The starting design is a nanobody modelled against a Rho termination factor N-terminal domain-containing protein from Hyphomicrobiales. All structures and binding outcomes described here come from computation, not from experiment.

Target sequence: MFRRFKRRFEYRNDDGQKVTIPRNWAGEVTEEVAALADAADATLRDRKKAAKADDGESKVKPLAKMTKDELIAEAGLRGITIDPSKTKDEIVSAIEAAASAAS

Starting nanobody, numbered sequentially rather than by an antibody scheme: QVQLVETGGGLVQPGGSLKLSCAASGSTSSIFDIGWYRQAPGKQRELVATMDIYGDTDSEDSVKGRFTISRDNAKNTVYLQMNSLKPEDTAVYYCNALSIYPPFEEYWGQGTQVTVSS

Here is the predicted structure of the unmutated complex.
Amino acid sequence: MFRRFKRRFEYRNDDGQKVTIPRNWAGEVTEEVAALADAADATLRDRKKAAKADDGESKVKPLAKMTKDELIAEAGLRGITIDPSKTKDEIVSAIEAAASAAS
Amino acid sequence: QVQLVETGGGLVQPGGSLKLSCAASGSTSSIFDIGWYRQAPGKQRELVATMDIYGDTDSEDSVKGRFTISRDNAKNTVYLQMNSLKPEDTAVYYCNALSIYPPFEEYWGQGTQVTVSS
């Protein structure tokens, strides 16, 4: 299940290890983790108004307007591994390519 | 590998102020979500305040308006300014660096004691 986190959330995985999900991270989580995180109020509300405002934007500015440091951070929050030595344009391309592959 | 060292703890009277420091060393080229935690005797460790990779902060309601997290990137140091301290703020305070890449690797300091007592 896809979730965006509005604050840190801690849980134990199947191996018994503690996992901490950082603020602003968005990605796929198990149904169990999603239920726990929703109950802890750690995820963005699923209300139409909040989801609608967050839909194509995710409360971040357009990639083309981000600095390189912001792009590196955004890639990390989306779970995309990038080389920080790449140019801004290469990093934008990597993020956009990963977003297309996920859909 | 990242090492974190907290400093600035101590004994302070109610209503007083302290500023904690968390100095990072080692492989610090990664971008981290920064957190401060505390653990009072006989209680579970609890998150107090965070600063995300964009510099946006969040804090727990019990400390909101009293505690402020900040960063000095030139010094690789994160701070927790604690004002209007109360006896219930007595705890060991821990600095935490959280990798924003899965599997979300965490790094912890050894902690610094803060005691709020007359």

The binder surrounds target R8 with a salt bridge from D33, hydrogen bonds from Y37 and N96, and packing from L47, T50 and L98. In CDR3, L98, P102, F104 and E106 cover the target surface formed by K18, T20, I21, P22 and W25. Binder I31, I53, Y54, I100 and Y101 lie against a target helix that includes E70, A73, E74, G76 and L77. Each candidate is compared with the template, the best design up to that point.

The first candidate, D58Q in CDR2, shows no departure from the template in predicted affinity. Binder D58 only grazes target R7 and R23, whereas glutamine packs against R23 and hydrogen-bonds to it and to the K6 backbone. Binder D52 and D56 also gain contact with R23, but T57 loses its bond to that residue and I100 leaves target L77. The gains and losses appear to cancel, and the mutation is not kept.

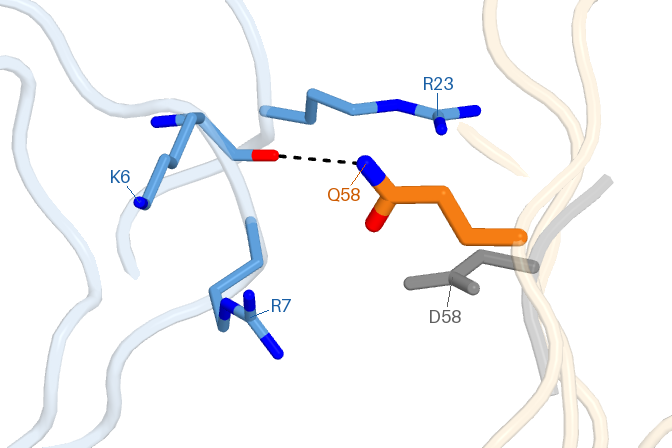
D58Q beside target K6, R7 and R23, with the old side chain in gray, the new one in orange and target residues in blue. Here and below, any dashes link polar atoms that lie close in one sampled model; a bond that most other predictions lack is treated as absent in the text.

With D58S/Y101L, the binder is predicted to grip the target about as well as before. Serine at 58 makes only marginal contact with target R23, and leucine at 101 in CDR3 rests on target G76 as the tyrosine does. That contact seems not to need an aromatic ring. The template is unchanged.

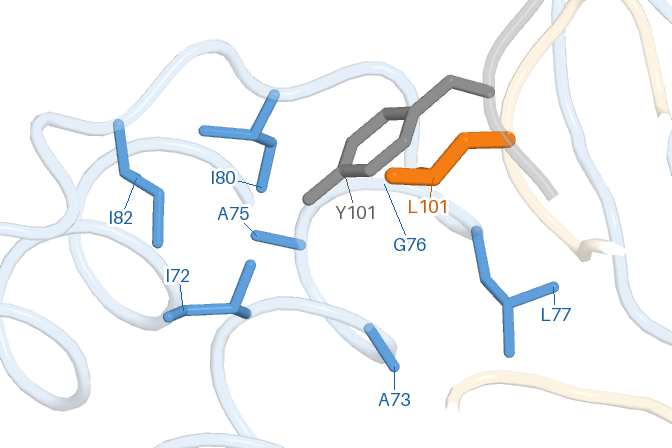
Y101L with target I72, A73, G76 and L77.

D58P is predicted to be neutral for binding and is also set aside. Proline packs against target R23, while neighbouring binder T57 loses its backbone hydrogen bond to the same arginine. Since glutamine, serine and proline are all tolerated, position 58 probably contributes little in this template.

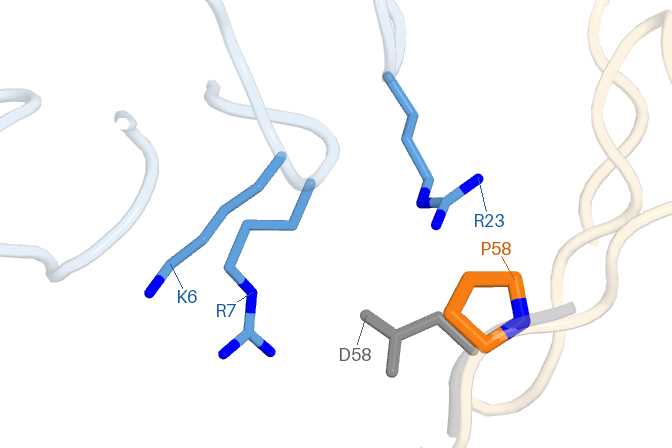
D58P near target K6, R7 and R23.

Relative to the template, L98F makes the nanobody a far poorer predicted binder. Binder L98 sits in CDR3 between target R8, T20 and P22. The candidate has no reliable docked position, so its contacts cannot be read, but a rigid ring may be too bulky for a space that leucine fills. Leucine stays.

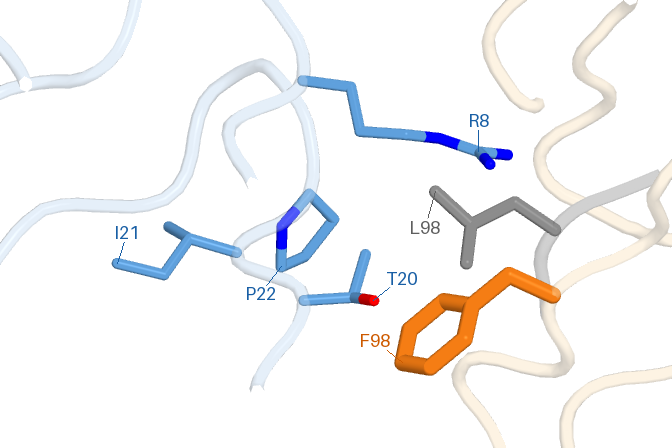
L98F among target R8, T20, I21 and P22.

For L98F/F104Y, predicted affinity declines from that of the template. F98 touches target T20 and P22 but not R8. Binder F104 lies across target T20, I21, P22 and W25, whereas Y104 holds no consistent contact. Binder P102 also leaves W25, and E106 loses its hydrogen bond to T20 and approaches the like-charged target E10. A new salt bridge from binder D58 to target R7 apparently cannot offset the disturbed CDR3. The contacts do not explain why the pair fares less badly than L98F alone, and neither mutation is kept.

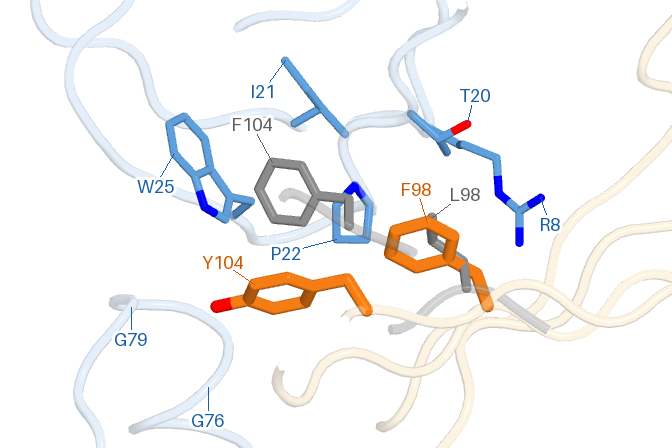
L98F/F104Y with target R8, T20, I21, P22 and W25.

With T28L/P102T, the binder is expected to grip the target better. Position 28 in CDR1 has no lasting target contact as either residue, and T102 in CDR3 only brushes the target W25 on which proline packs. These contacts do not account for the gain. Replacing proline may let the loop relax, but the two mutations cannot be separated. Both enter the template.

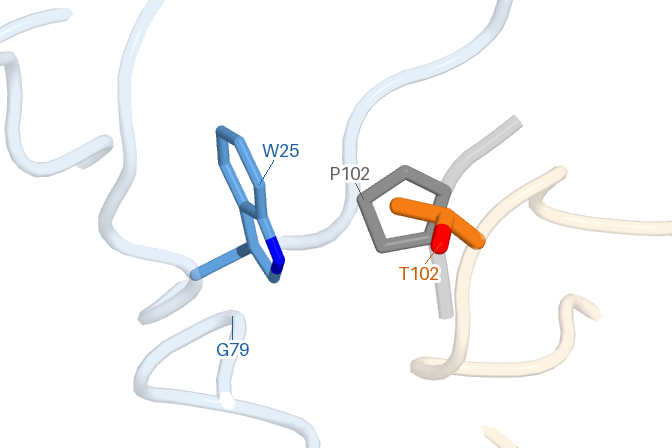
P102T beside target W25 and G79.

I100T is predicted to benefit binding. Binder I100 packs against target P22, A73 and L77. Threonine gives up P22 but keeps A73 and L77, and adds a hydrogen bond to the A73 backbone. Its branched shape with a hydroxyl plausibly suits a helix surface that offers both nonpolar side chains and an accessible carbonyl. Elsewhere, binder I31 gains packing on target D69 and E70, and D33 on P22, while D52 loses a salt bridge to target R23 and Y101 loses contacts with I72 and G76. The mutation is carried forward.

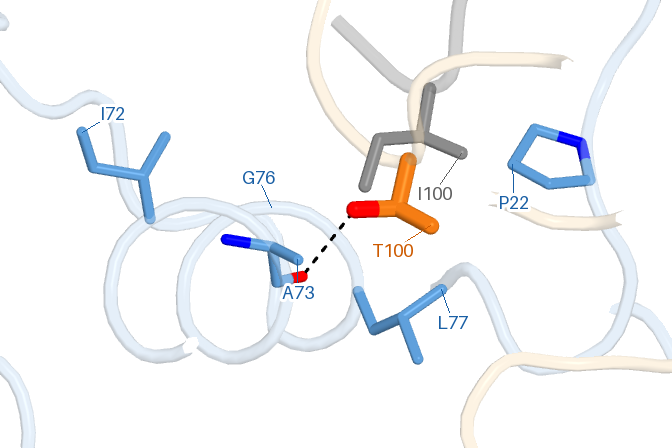
I100T with target P22, I72, A73, G76 and L77.

D56E/S59T yields an equivalent binder in the prediction. In CDR2, the longer E56 forms a salt bridge with target R23, which D56 scarcely reaches, while binder position 59 makes no regular contact either way. The added charge pair brings no evident benefit, perhaps because water competes for it, and the template stands.

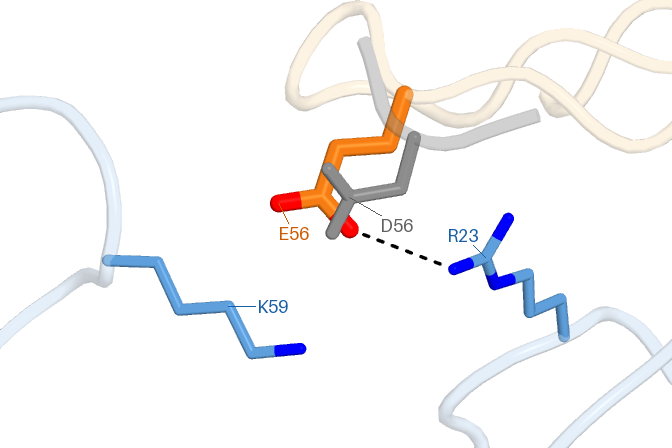
D56E near target R23 and K59.

Predicted affinity improves with I31S. Binder I31 in CDR1 lies against target D69 and E70, an acidic patch that is a poor chemical match for a hydrocarbon side chain. The smaller, polar serine touches only D69. Binder D52 also regains its salt bridge to target R23, and T102 packs on target W25, suggesting that less bulk here lets the other loops settle. The mutation joins the template.

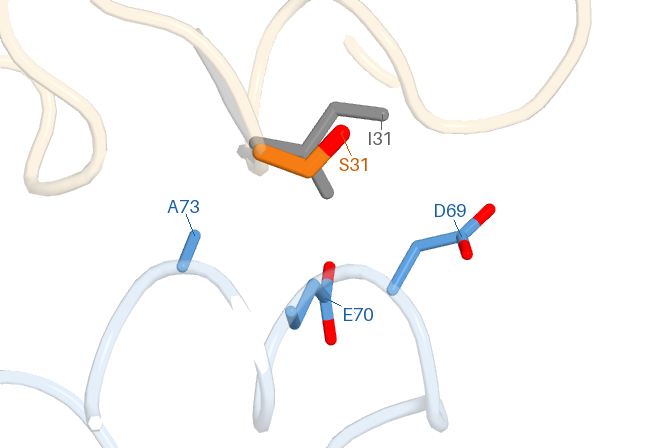
I31S beside target D69, E70 and A73.

With E106K, the binder is modelled to grip the target far worse. Binder E106 in CDR3 forms a salt bridge with target K18 and both packs against and hydrogen-bonds to T20, although it also lies near the acidic E10. No dependable pose emerges for the lysine candidate. Reversing the charge would turn attraction to K18 into repulsion, which likely outweighs any relief near E10. Glutamate is retained.

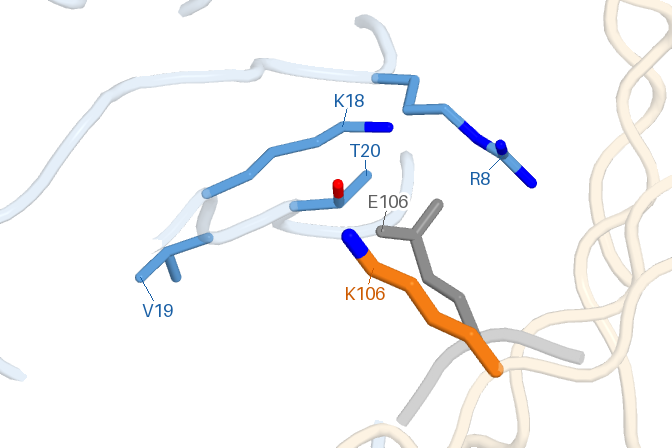
E106K laid onto the template's pose, with target R8, K18, V19 and T20.

S30Y is predicted to be strongly detrimental to binding. In the template, S30 of CDR1 packs against target E70 and hydrogen-bonds to it. Tyrosine still touches E70 and extends to target V60 and K61, but the hydrogen bond disappears and binder S31 leaves target D69. The broader contact seems a poor exchange for a short polar side chain close to the helix, and the candidate is dropped.

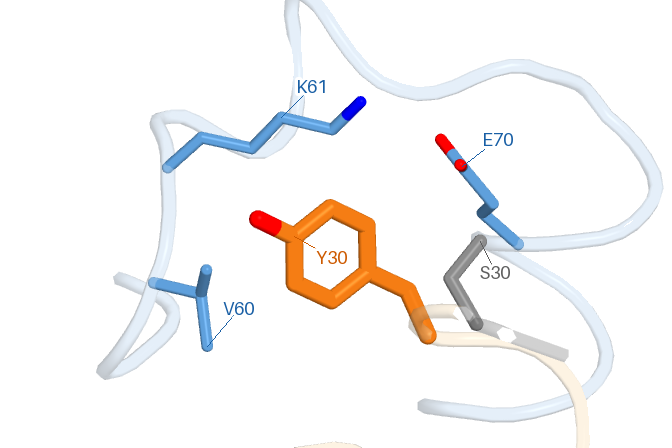
S30Y with target V60, K61 and E70.

I34L/T100V makes the nanobody a much poorer predicted binder than the template. Position 34 in CDR1 only skims target R8 as either residue. Valine at 100 resembles threonine in shape and packs on target P22, A73 and L77, but both the hydrogen bond to the A73 backbone and a backbone-to-backbone bond with L77 are lost. Binder S30 loses its bond to target E70, D56 its salt bridge to K59, and T102 its packing on W25, while binder K64 nears the like-charged target R7. The missing hydroxyl is a plausible cause, though I34L may contribute. Neither mutation is adopted.

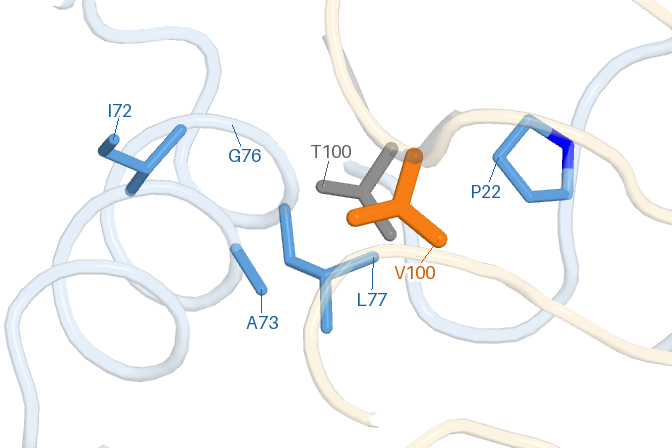
T100V among target P22, I72, A73, G76 and L77.

Computed affinity declines sharply with D33E. Like D33, the glutamate in CDR1 makes a salt bridge and a backbone hydrogen bond with target R8, packs on P22 and bonds to the R23 backbone. It adds packing on R23, while binder Y54 loses packing on target E74. Such small changes do not explain so large a decline, although the extra methylene may strain a closely fitted site. Aspartate remains.

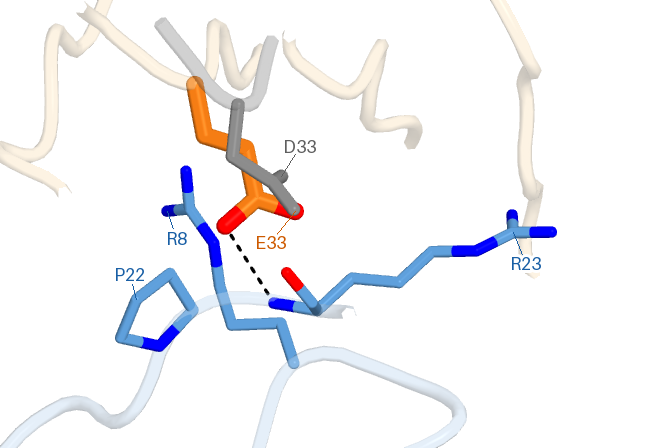
D33E with target R8, P22 and R23.

With D56Y/Y101G, the predicted grip on the target is far weaker. In the current template, binder D56 forms a salt bridge with target K59 and Y101 packs against target I72. The candidate cannot be placed on the target with confidence. Tyrosine removes the charge at 56, and glycine removes the side chain at 101 and may loosen CDR3. Either could be responsible, and both are discarded.

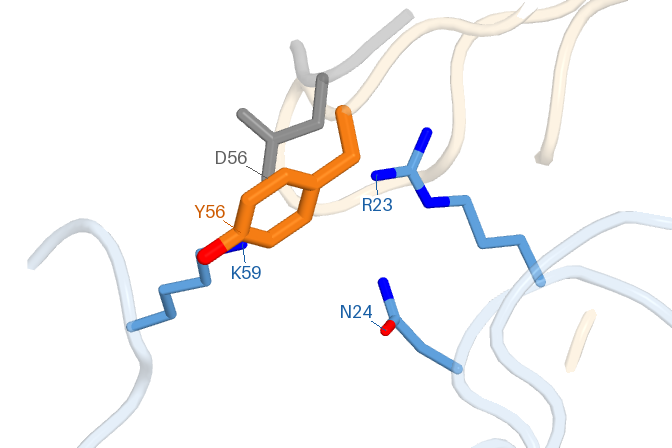
D56Y laid onto the template's pose, near target R23, N24 and K59.

The reversion T100I is predicted to be highly detrimental. Isoleucine recovers packing on target P22, and binder Y101 returns to target G76, but the hydrogen bonds to the A73 and L77 backbones vanish. Binder S30 and S31 also come away from target E70 and D69. This single mutation supports the inference that polar anchoring at 100 is worth more than added nonpolar contact and helps hold CDR1 against the helix. Threonine stays.

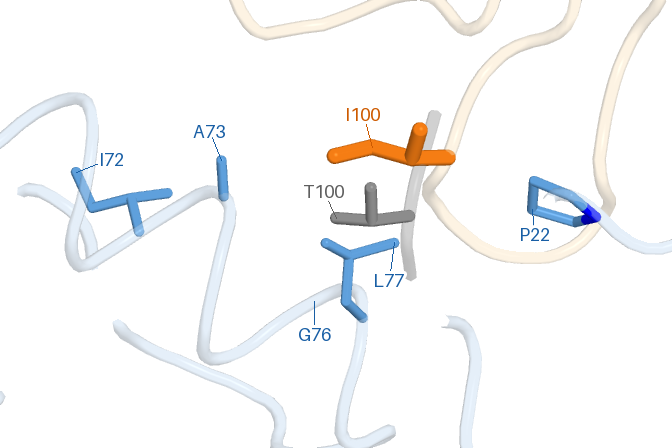
T100I with target P22, I72, A73, G76 and L77.

Relative to the template, T100S/F104H gives a far poorer predicted binder. Serine keeps the hydrogen bond to target A73 and packs on A73, G76 and L77, but lacks the backbone bond with L77. Histidine at 104 retains target T20, P22 and W25 but loses I21, and binder Y54 leaves target K59. A hydroxyl at 100 is therefore not enough in this pair. The loss could stem from the missing threonine methyl, from a more polar ring on a largely nonpolar patch, or from both. The template is unchanged.

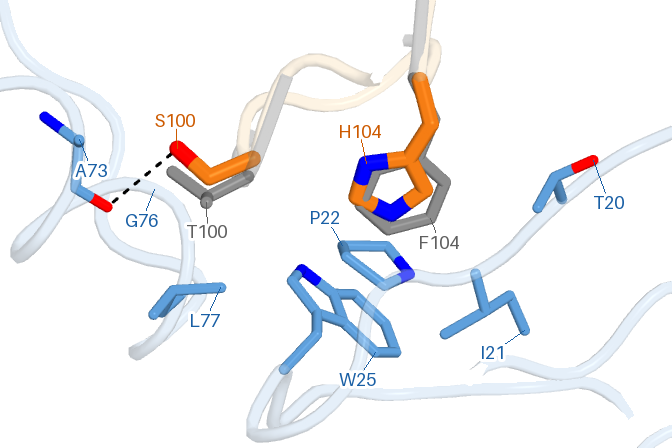
T100S/F104H with target T20, I21, P22, W25, A73, G76 and L77.

Y54F brings a large decline in predicted affinity. Binder Y54 in CDR2 packs against target K59, V60, E74 and L77 and hydrogen-bonds to E74. Without the hydroxyl, the ring loses that bond and touches only M66 and E74. Binder Y101 gains target G76, but S30 loses its bond to target E70, S31 its packing on D69, and D56 its salt bridge to K59. The hydroxyl appears to position the ring and, through it, the neighbouring contacts, so tyrosine is kept.

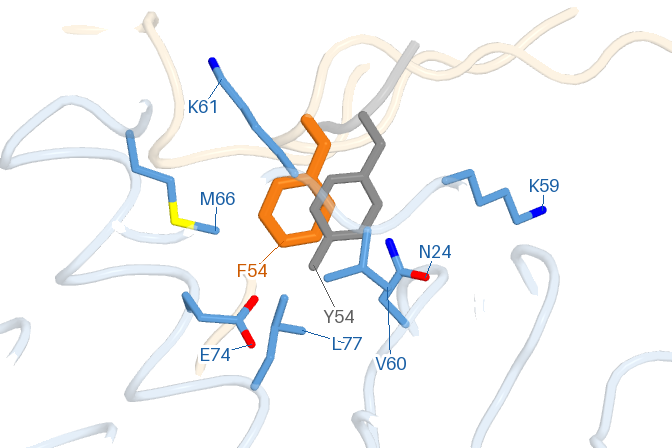
Y54F among target K59, V60, M66, E74 and L77.

With L98D, the binder is expected to hold the target far less well. The candidate settles into no credible pose. Although aspartate could in principle pair with target R8, it would remove leucine's packing on R8, T20 and P22 and probably bury a charge. Together with L98F, this suggests that the site needs both a nonpolar side chain and the right shape. The mutation is rejected.

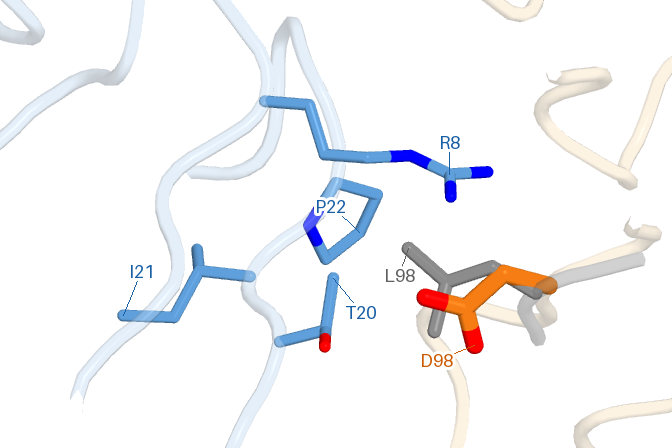
L98D laid onto the template's pose, with target R8, T20, I21 and P22.

S30P is predicted to be detrimental to binding. Proline cannot donate a hydrogen bond as S30 does to target E70, and it makes no persistent target contact. Binder D33 also loses its bond to the target R23 backbone, possibly because proline constrains CDR1. The decline is smaller than with S30Y, but both point to the value of the serine's bond, and the template is retained.

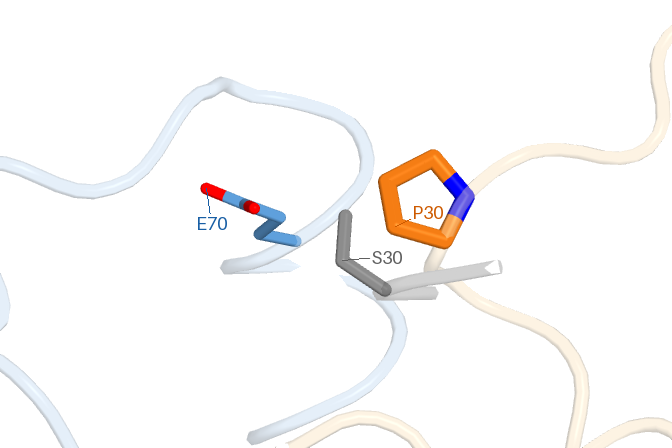
S30P beside target E70.

The best design overall carries T28L/I31S/I100T/P102T. It is predicted to bind far better than the starting design, and its interface is modelled with confidence.

Final sequence: QVQLVETGGGLVQPGGSLKLSCAASGSLSSSFDIGWYRQAPGKQRELVATMDIYGDTDSEDSVKGRFTISRDNAKNTVYLQMNSLKPEDTAVYYCNALSTYTPFEEYWGQGTQVTVSS

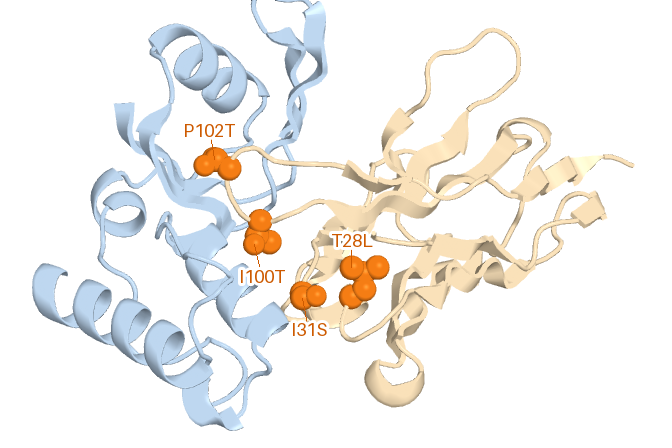
The final complex, with the target in pale blue, the binder in pale orange and the side chains that differ from the start as orange spheres.

Along the target helix, the predictions favor polar groups in specific places: serines at binder positions 30 and 31 against E70 and D69, tyrosine at 54 bonded to E74, and threonine at 100 bonded to the A73 and L77 backbones. Around target R8, they favor aspartate over glutamate at 33, alongside binder Y37, L47, T50 and N96, which were never varied. The target surface from T20 to W25 appears best served by leucine at 98 and phenylalanine at 104, although 104 was changed only in pairs. An acidic residue at 106 suits target K18. Position 58 tolerated varied side chains in the starting design, and the benefit of L28 and T102 is established only for the two together.

The predictions disfavor bulk or proline at 30, purely nonpolar residues at 31 and 100, removal of the hydroxyl at 54, an aromatic or acidic residue at 98, a positive charge at 106, and the combination D56Y/Y101G. Added contact alone is a poor guide for this target, which in these models rewards side chains of the right length that preserve its hydrogen bonds.